The target was a DUF4844 domain-containing protein.

Target sequence: MKKLFIIILLFAAGISNKTFAQGDNAQARQQLHSFKIKAKLNPETGEVNYRGLSKPELQPKLNSLLNVVADDFIKISGDGVSSDKFEDYVRIGLTRFGPYYADLDLEDKKRICAYFTELMEDVNLESPDAILTNWINGYDPAVK

Starting minibinder sequence: SLRRILMRLLAQLRVLLMEAFRMEESPNFDEEEYKEVKLMIKDTEWAIDYVIHQMDEEEEEENQ

Structure prediction before any mutation:
């Protein structure tokens, strides 16, 4: 009963709530490549007022973990790819941060979430706010 | 279900990543055990990708 109920709700919600990556596949891949090139998790001034990581020595590792998400997005990007698939790779990406989670303060977590939002925007999708909010609050990314 | 398998694989990935991290922090870690954990991480990530692909195929079959 619960599995059939979940399937029915997901199918109905998927039809009404599913979004698909739209637009030029080459543009999405270019935007994802540009994401990988830029240095991330350093101090920033201006509208993004980020003081940098609480443990700056983690920057190379955490930057590389964000780039793996971009690589996963590049691998699956294309017209008609479901937002559910990109969201699954967001969960995988967040899981990779697990060993470092205790060393991240709230500002760090918010900045990391902003990078995941940027990745979704690069493939013309809205941010997976529920997944990101749960991660900030300490919930397992594997839980919906 | 495939979704349930995916969630178990993510939980396994989390455990393996934590184990590998603890070994990297230890001055006396067993290098052969570390190599085994790294291979299990690689295999787990491959299995995750496979399951996501299978979920796409099931969805297409249901919609036809």
């Amino acid at each position: 009963m619960k599995k059939l109920f979940i399937i029915i709700l997901l199918f109905a919600a998927g039809i009404s709530n599913k979004t698909f990556a739209q637009g030029d596949n080459a543009q999405a891949r270019q935007q994802l490549h540009s994401f990988k090139i830029k240095a991330k998790l350093n101090p920033e001034t201006g509208e993004v007022n980020y003081r940098g990581l609480s443990k700056p020595e983690l920057q190379p590792k955490l930057n590389s973990l964000l780039n793996v998400v971009a690589d996963d997005f590049i691998k699956i990007s294309g017209d008609g790819v479901s937002s559910d698939k990109f969201e699954d790779y967001v969960r995988i990406g967040l899981t990779r941060f697990g060993p470092y989670y205790a060393d991240l303060d709230l500002e760090d977590k918010k900045r990391i979430c902003a990078y995941f939002t940027e990745l979704m925007e690069d493939v013309n999708l809205e941010s997976p706010d529920a997944i990101l909010t749960n991660w900030i609050n300490g919930y397992d990314p594997a839980v919906k | 279900s495939l979704r349930r398998i995916l969630m178990r694989l993510l939980a396994q990935l989390r455990v393996l990543l934590m184990e590998a991290f603890r070994m990297e922090e230890s001055p006396n870690f067993d290098e052969e055990e570390y190599k085994e954990v790294k291979l299990m991480i690689k295999d787990t990530e491959w299995a995750i990708d496979y399951v996501i692909h299978q979920m796409d195929e099931e969805e297409e079959e249901e919609n036809q």

All structures and effects described here were predicted by computation, and none was measured in an experiment.

## Mutant 1

The binder's second helix received Asp56→Arg and Glu59→Leu. Asp56 had packed against the target's Lys85 and formed a salt bridge with it, while Glu59 had paired with the target's Lys18. Computed binding went down, so the starting sequence remained the working design. The binder shifted, Leu59 found no steady partner, and Arg56 lay against target Asp79, hydrogen-bonding to its backbone. Arg56 also sat near Lys85, so replacing attraction with repulsion probably contributed to the loss.

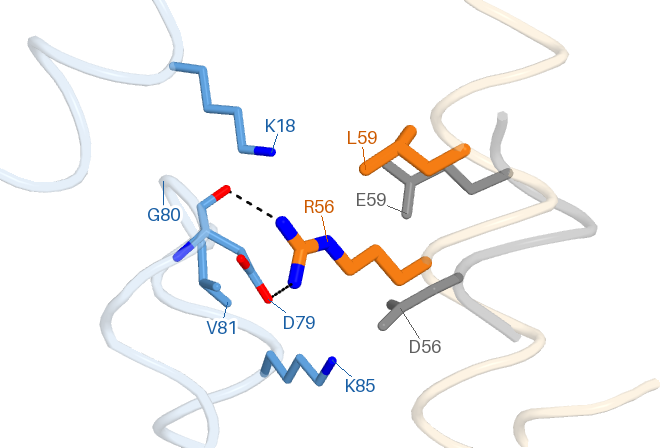
Asp56→Arg and Glu59→Leu, with old side chains in gray, new ones in orange, and target residues including Lys18, Asp79 and Lys85 in blue. Dashes in these pictures mark polar contacts in a single prediction; the description keeps to bonds found in a majority of the models.

## Mutant 2

Arg14→Leu changed a first-helix residue that grazed the target's Thr95, and Asn63→Leu changed one with no lasting target contact. Computed binding dropped sharply, and the binder could no longer be placed reliably. The sparse original contacts did not explain so large a loss.

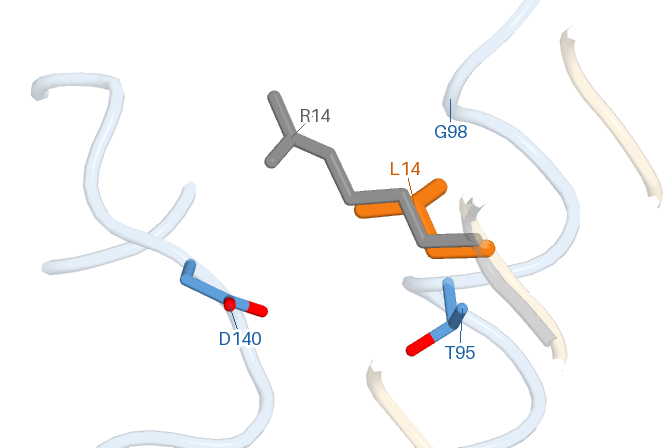
Arg14→Leu, overlaid on the earlier pose, with target Thr95, Gly98 and Asp140.

## Mutant 3

Met7→Thr was combined with Ile52→Lys. Met7 had only brushed the target's Ala142, whereas Ile52, on the second helix, had nestled among target Lys85, Asp88 and Tyr89. Predicted binding went far down, leaving no dependable model of the complex. A lysine at position 52 may have disrupted nonpolar packing and repelled Lys85, although its effect was not separated from that of Thr7.

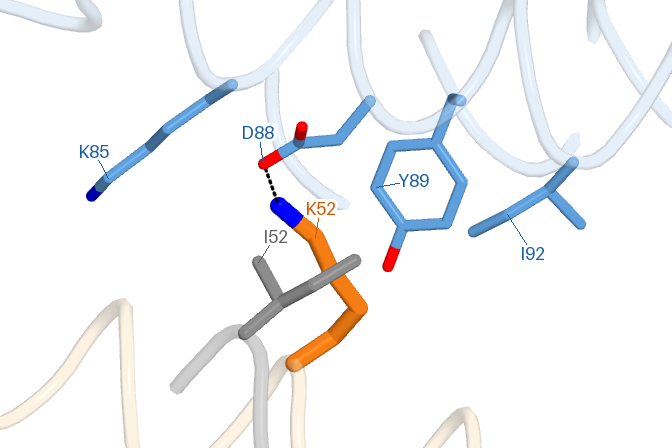
Ile52→Lys with target Lys85, Asp88, Tyr89 and Ile92.

## Mutant 4

This mutant carried Leu17→Phe and Glu45→Pro, one in each helix. Leu17 had rested on the target's Thr95, Arg96 and Pro99, and Glu45 had formed a salt bridge with that same arginine. Computed binding fell steeply, and no trustworthy arrangement emerged. Proline lacks the backbone hydrogen-bond donor that a helix relies on, and a rigid phenyl ring may have crowded the space that leucine filled. Either could have been responsible.

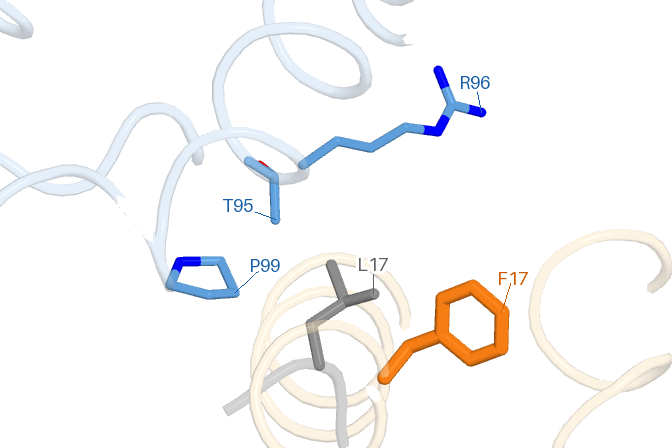
Leu17→Phe, superimposed on the earlier pose, with target Thr95, Arg96 and Pro99.

## Mutant 5

A single mutation, Glu59→Arg, reversed the charge of the second-helix residue that had paired with the target's Lys18. Computed binding went up, and this mutant became the working design. Arg59 packed against target Ser82, while the binder's Arg3 came close to the like-charged target Arg91. The long arginine side chain may have found a more useful contact than the salt bridge it gave up.

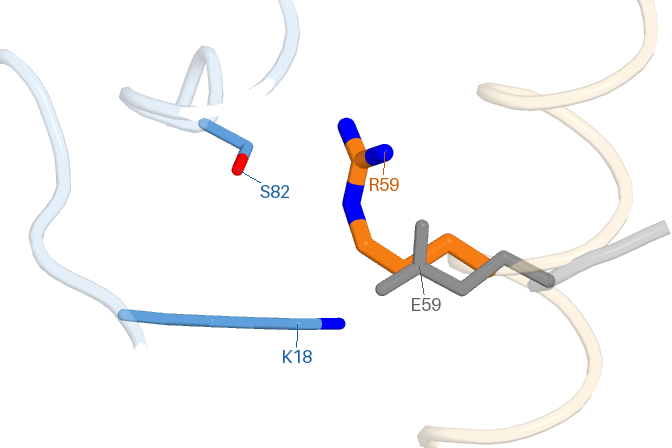
Glu59→Arg with target Lys18 and Ser82.

## Mutant 6

Phe21→Tyr and Arg59→Lys came next. Phe21, on the first helix, had lain against the target's Pro99 and Tyr100, and Arg59 against its Ser82. There was a large fall in computed binding, and the binder's position became uncertain. Both mutations were conservative, but the added hydroxyl may have suited the nonpolar patch poorly, or lysine may have failed to reproduce the packing of arginine's flat end group.

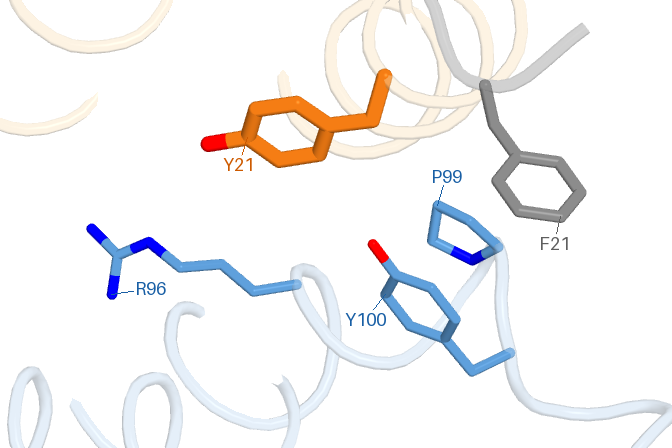
Phe21→Tyr, placed on the earlier pose, with target Arg96, Pro99 and Tyr100.

## Mutant 7

The first helix received Arg3→Tyr and Ala11→Val. Arg3 had formed a salt bridge with the target's Asp88 while sitting near its Arg91, and Ala11 had lightly touched its Ala142. Modelled binding went down markedly. Tyr3 only skimmed Arg91, and Val11 made no more of Ala142 than alanine had. Losing the salt bridge plausibly outweighed any relief from charge repulsion, though valine's weaker preference for helices could also have mattered.

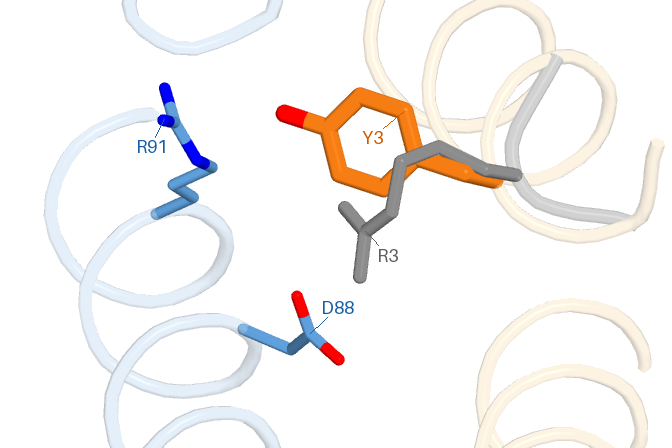
Arg3→Tyr with target Asp88 and Arg91.

## Mutant 8

Leu6→Glu and Phe21→Ile altered opposite ends of the first helix. Leu6 had leaned on the target's Asp88, and Phe21 had covered its Pro99 and Tyr100. Computed binding declined steeply, with no reliable structure to show new contacts. Glu6 would have brought a negative charge beside Asp88, and the shorter, branched isoleucine may have covered less of the patch than the ring did.

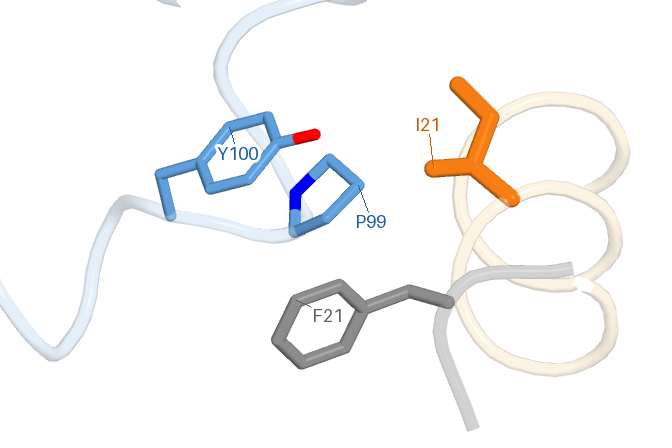
Phe21→Ile, overlaid on the earlier pose, with target Pro99 and Tyr100.

## Mutant 9

In the second helix, Ile52→Trp accompanied Arg59→Gln. Ile52 had fitted against the target's Lys85, Asp88 and Tyr89, and Arg59 had contacted its Ser82. The pair sent predicted binding far down, and the complex could not be modelled with confidence. Tryptophan may have been too bulky for this site despite being hydrophobic, but the loss of Arg59 could have shared the blame.

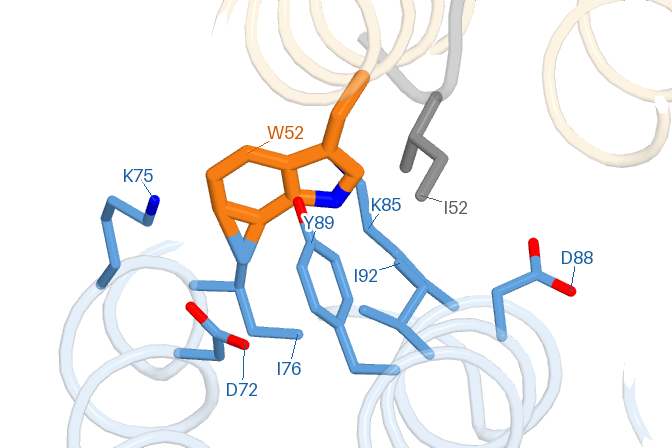
Ile52→Trp with target residues including Lys85, Asp88, Tyr89 and Ile92.

## Mutant 10

Ile5→Gln and Leu13→Tyr both lay in the first helix. Ile5 had no consistent contact with the target, and Leu13 had packed against target Thr95. Computed binding rose, and both mutations joined Arg59 in the working design.

Tyr13 kept the Thr95 contact and also reached target Arg96, packing against it and forming a hydrogen bond. Gln5 stayed out of the interface. Elsewhere, the binder's Glu45 lost its salt bridge to Arg96, and its Ile52 stopped packing against target Asp88. Tyrosine, which offers both a broad ring and a polar tip, was the likelier source of the gain, though it was not tested alone.

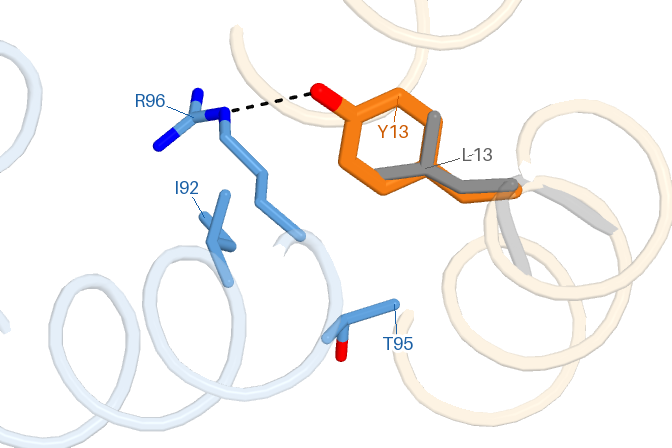
Leu13→Tyr with target Ile92, Thr95 and Arg96.

## Mutant 11

Leu10→Arg and Leu17→Ile replaced two leucines on the first helix. Leu10 had contacted the target's Ile92 and Ala142, and Leu17 its Thr95, Arg96 and Pro99. Computed binding went down heavily, and the binder had no well-defined placement. Arginine probably put a charge into a nonpolar site, while isoleucine, which branches closer to the backbone, may have fitted less well than leucine.

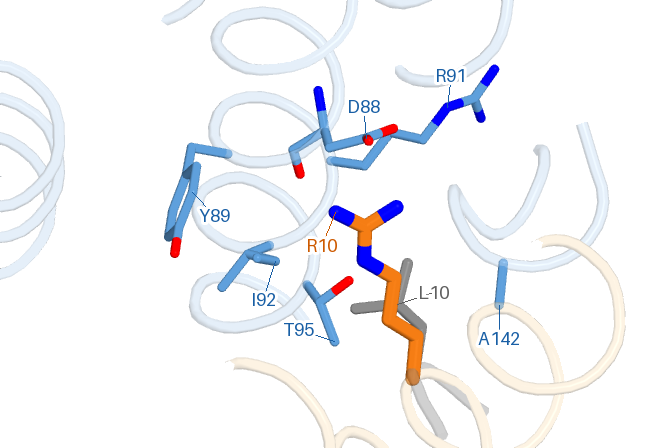
Leu10→Arg, superimposed on the earlier pose, with target residues including Arg91, Ile92 and Ala142.

## Mutant 12

Phe21→Met was paired with Asp56→His. Phe21 had sat on the target's Pro99 and Tyr100, and Asp56 had made both packing and ionic contact with its Lys85. Predicted binding decreased, and neither mutation was kept. Met21 retained the ring's partners, His56 packed against target Asp84 and Lys85, and the binder's Ile52 regained contact with target Asp88. The salt bridge was gone, however, and the added packing apparently did not make up for that loss or for the missing phenyl ring.

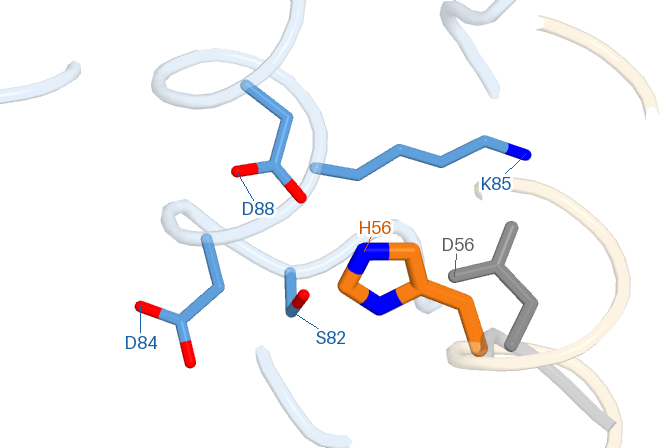
Asp56→His, with the old binder overlaid on the new pose, beside target Ser82, Asp84, Lys85 and Asp88.

## Mutant 13

Ala11→Val returned, this time with Asp49→Asn. Ala11 had made glancing contact with the target's Ala142. Asp49, on the second helix, had formed a salt bridge with target Lys75 and a hydrogen bond with target Tyr89. Computed binding fell a long way, and the bound structure was left in doubt. Asparagine keeps roughly the shape of aspartate without its charge, so losing the attraction to Lys75 was a plausible cause. Val11 was also suspect, having now appeared in two large losses.

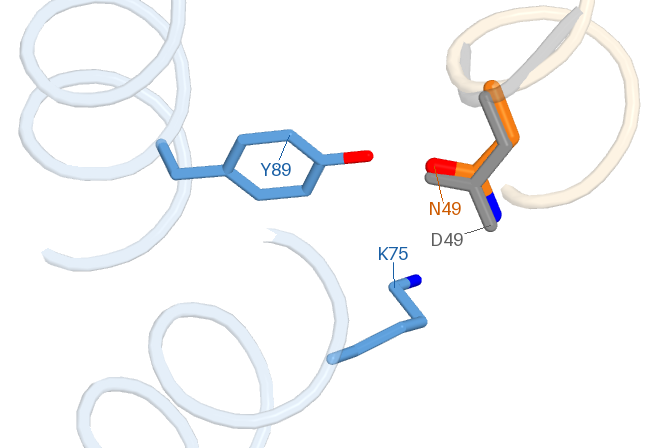
Asp49→Asn, placed on the earlier pose, with target Lys75 and Tyr89.

## Mutant 14

Tyr13→Gln and Asp49→Gln put a glutamine in each helix. Tyr13 had engaged the target's Thr95 and Arg96, and Asp49 its Lys75 and Tyr89. Modelled binding was much lower, and no convincing complex was found. Glutamine can form hydrogen bonds, but it probably replaced neither the hydrophobic surface at position 13 nor the negative charge at position 49.

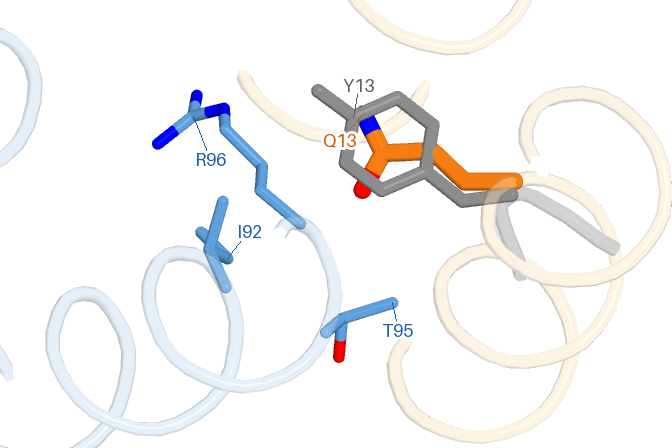
Tyr13→Gln, overlaid on the earlier pose, with target Ile92, Thr95 and Arg96.

## Mutant 15

This mutant combined Ala11→Gly with Asp56→Val. Ala11 had just reached the target's Ala142, and Asp56 had lain against its Lys85 in a salt bridge. Computed binding went down substantially. The binder moved on the target, with Gly11 still grazing Ala142, and its Val56 and Met55 both packing against Lys85. The binder's Arg59 also ended up near that positive lysine. The poorer charge balance probably hurt, and glycine may have loosened the first helix.

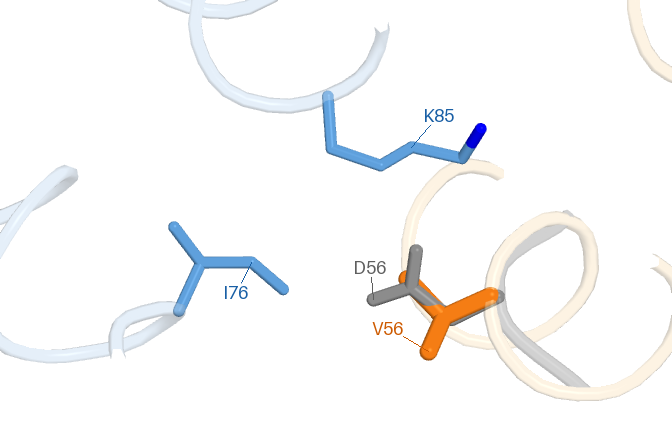
Asp56→Val, with the old binder superimposed on the new pose, beside target Ile76 and Lys85.

## Mutant 16

Arg14→Phe was made together with Ile52→Glu. In the working design, Arg14 now formed a salt bridge with the target's Asp140, and Ile52 rested against its Lys85 and Tyr89. A steep drop in computed binding followed, and the new contacts could not be established. Phenylalanine could not have kept the salt bridge, and glutamate may have been a poor substitute for nonpolar packing, even with a lysine nearby.

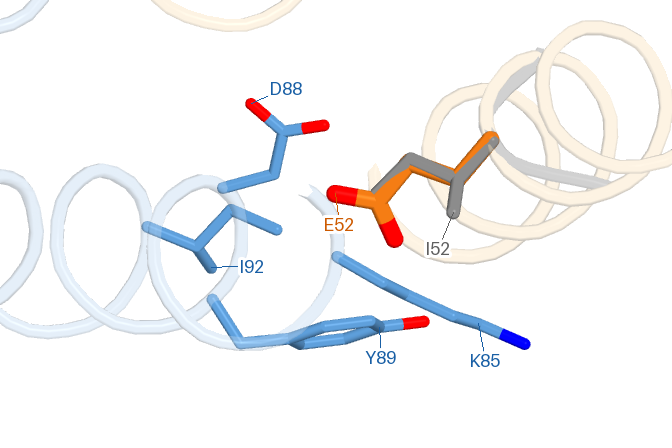
Ile52→Glu, placed on the earlier pose, with target Lys85, Asp88, Tyr89 and Ile92.

## Mutant 17

Leu6→Phe changed a first-helix residue that had packed against the target's Asp88, and Glu60→Lys changed a second-helix residue with no stable target partner. Computed binding went up, and the working design took on both mutations. Phe6 kept the Asp88 contact and extended to target Ile92, while Lys60 remained unengaged. The binder's Leu10 also gained contacts with target Arg91, Thr95 and Pro141. The larger ring may have helped seat this part of the helix, although a contribution from the charge reversal could not be excluded.

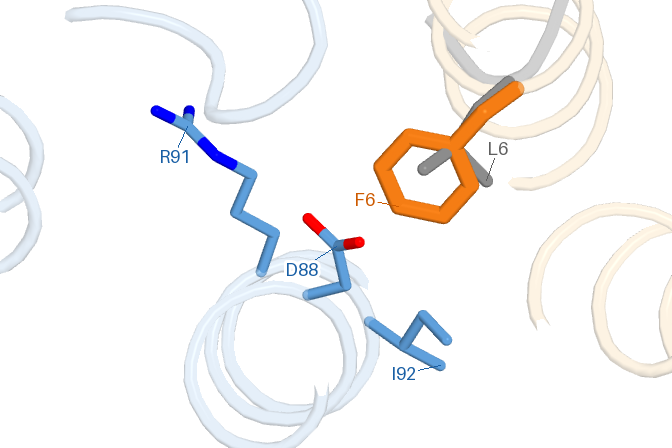
Leu6→Phe with target Asp88, Arg91 and Ile92.

## Mutant 18

Phe21→His and Asp56→Glu were introduced together. Phe21 had still covered the target's Pro99 and Tyr100, and Asp56 had still paired with its Lys85. Predicted binding fell sharply, so the working design stayed unchanged. The mutant adopted a different pose, in which His21 had no persistent contact and Glu56 only brushed target Tyr139. A more polar ring, a longer acidic side chain or both may have undermined the earlier arrangement.

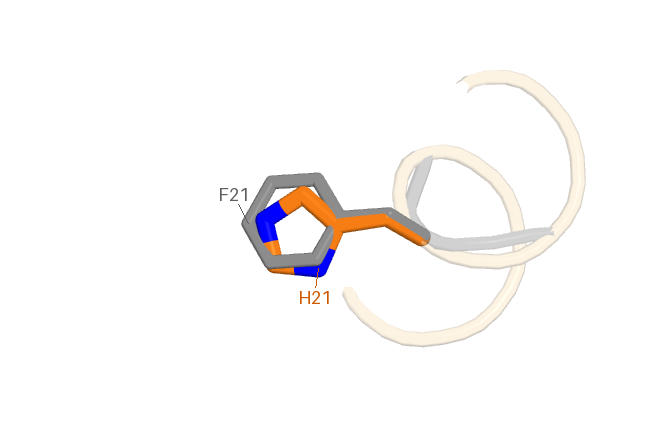
Phe21→His, with the old binder overlaid on the new pose.

## The final design

Mutant 17 was the best design overall, with computed binding far above that of the starting minibinder. It carried Ile5→Gln, Leu6→Phe, Leu13→Tyr, Glu59→Arg and Glu60→Lys, and its interface was predicted with confidence.

Final sequence: SLRRQFMRLLAQYRVLLMEAFRMEESPNFDEEEYKEVKLMIKDTEWAIDYVIHQMDEERKEENQ

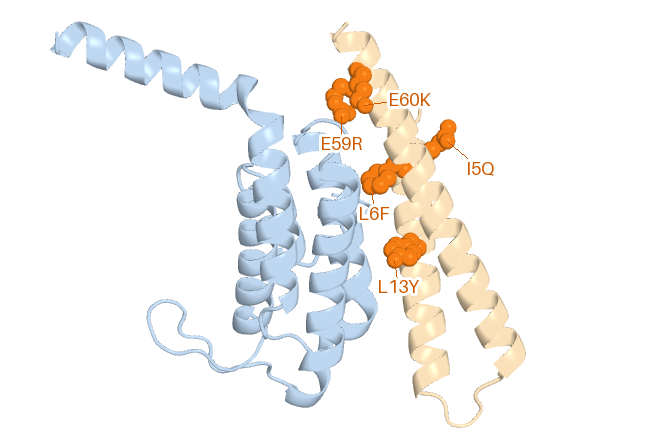
The final complex, with the target in pale blue, the binder in pale orange and side chains that differ from the start as orange spheres.

## What the predictions favored

The predictions favored a largely hydrophobic face along the binder's first helix. Phe6, Met7 and Leu10 covered the region around the target's Arg91, Ile92 and Ala142. Tyr13 and Leu17 met target Thr95 and Arg96, while Leu17, Met18 and Phe21 gathered around target Pro99. Larger aromatic residues accompanied gains at positions 6 and 13, where they kept existing contacts and reached new ones. Leucine remained the preferred choice at positions 10 and 17, and phenylalanine at 21. On the second helix, Ile48 and Ile52 supplied medium-sized nonpolar side chains.

Around this face, the predictions favored complementary charges: binder Arg3 with target Asp88, binder Arg14 with target Asp140, binder Asp49 with target Lys75, and binder Asp56 with target Lys85. Arginine at position 59, beside target Ser82, was the only change whose predicted benefit was isolated. Some salt bridges were dispensable, since those made by the binder's Glu45 and Glu59 disappeared as computed binding rose.

The changes to avoid, by these predictions, were charged residues at packing positions 6, 10 and 52, a very bulky residue at 52, loss of the charges at 3, 14, 49 and 56, and proline or glycine within the helices. Each of these warnings came from mutants carrying two mutations, so the part played by any one residue remained an inference.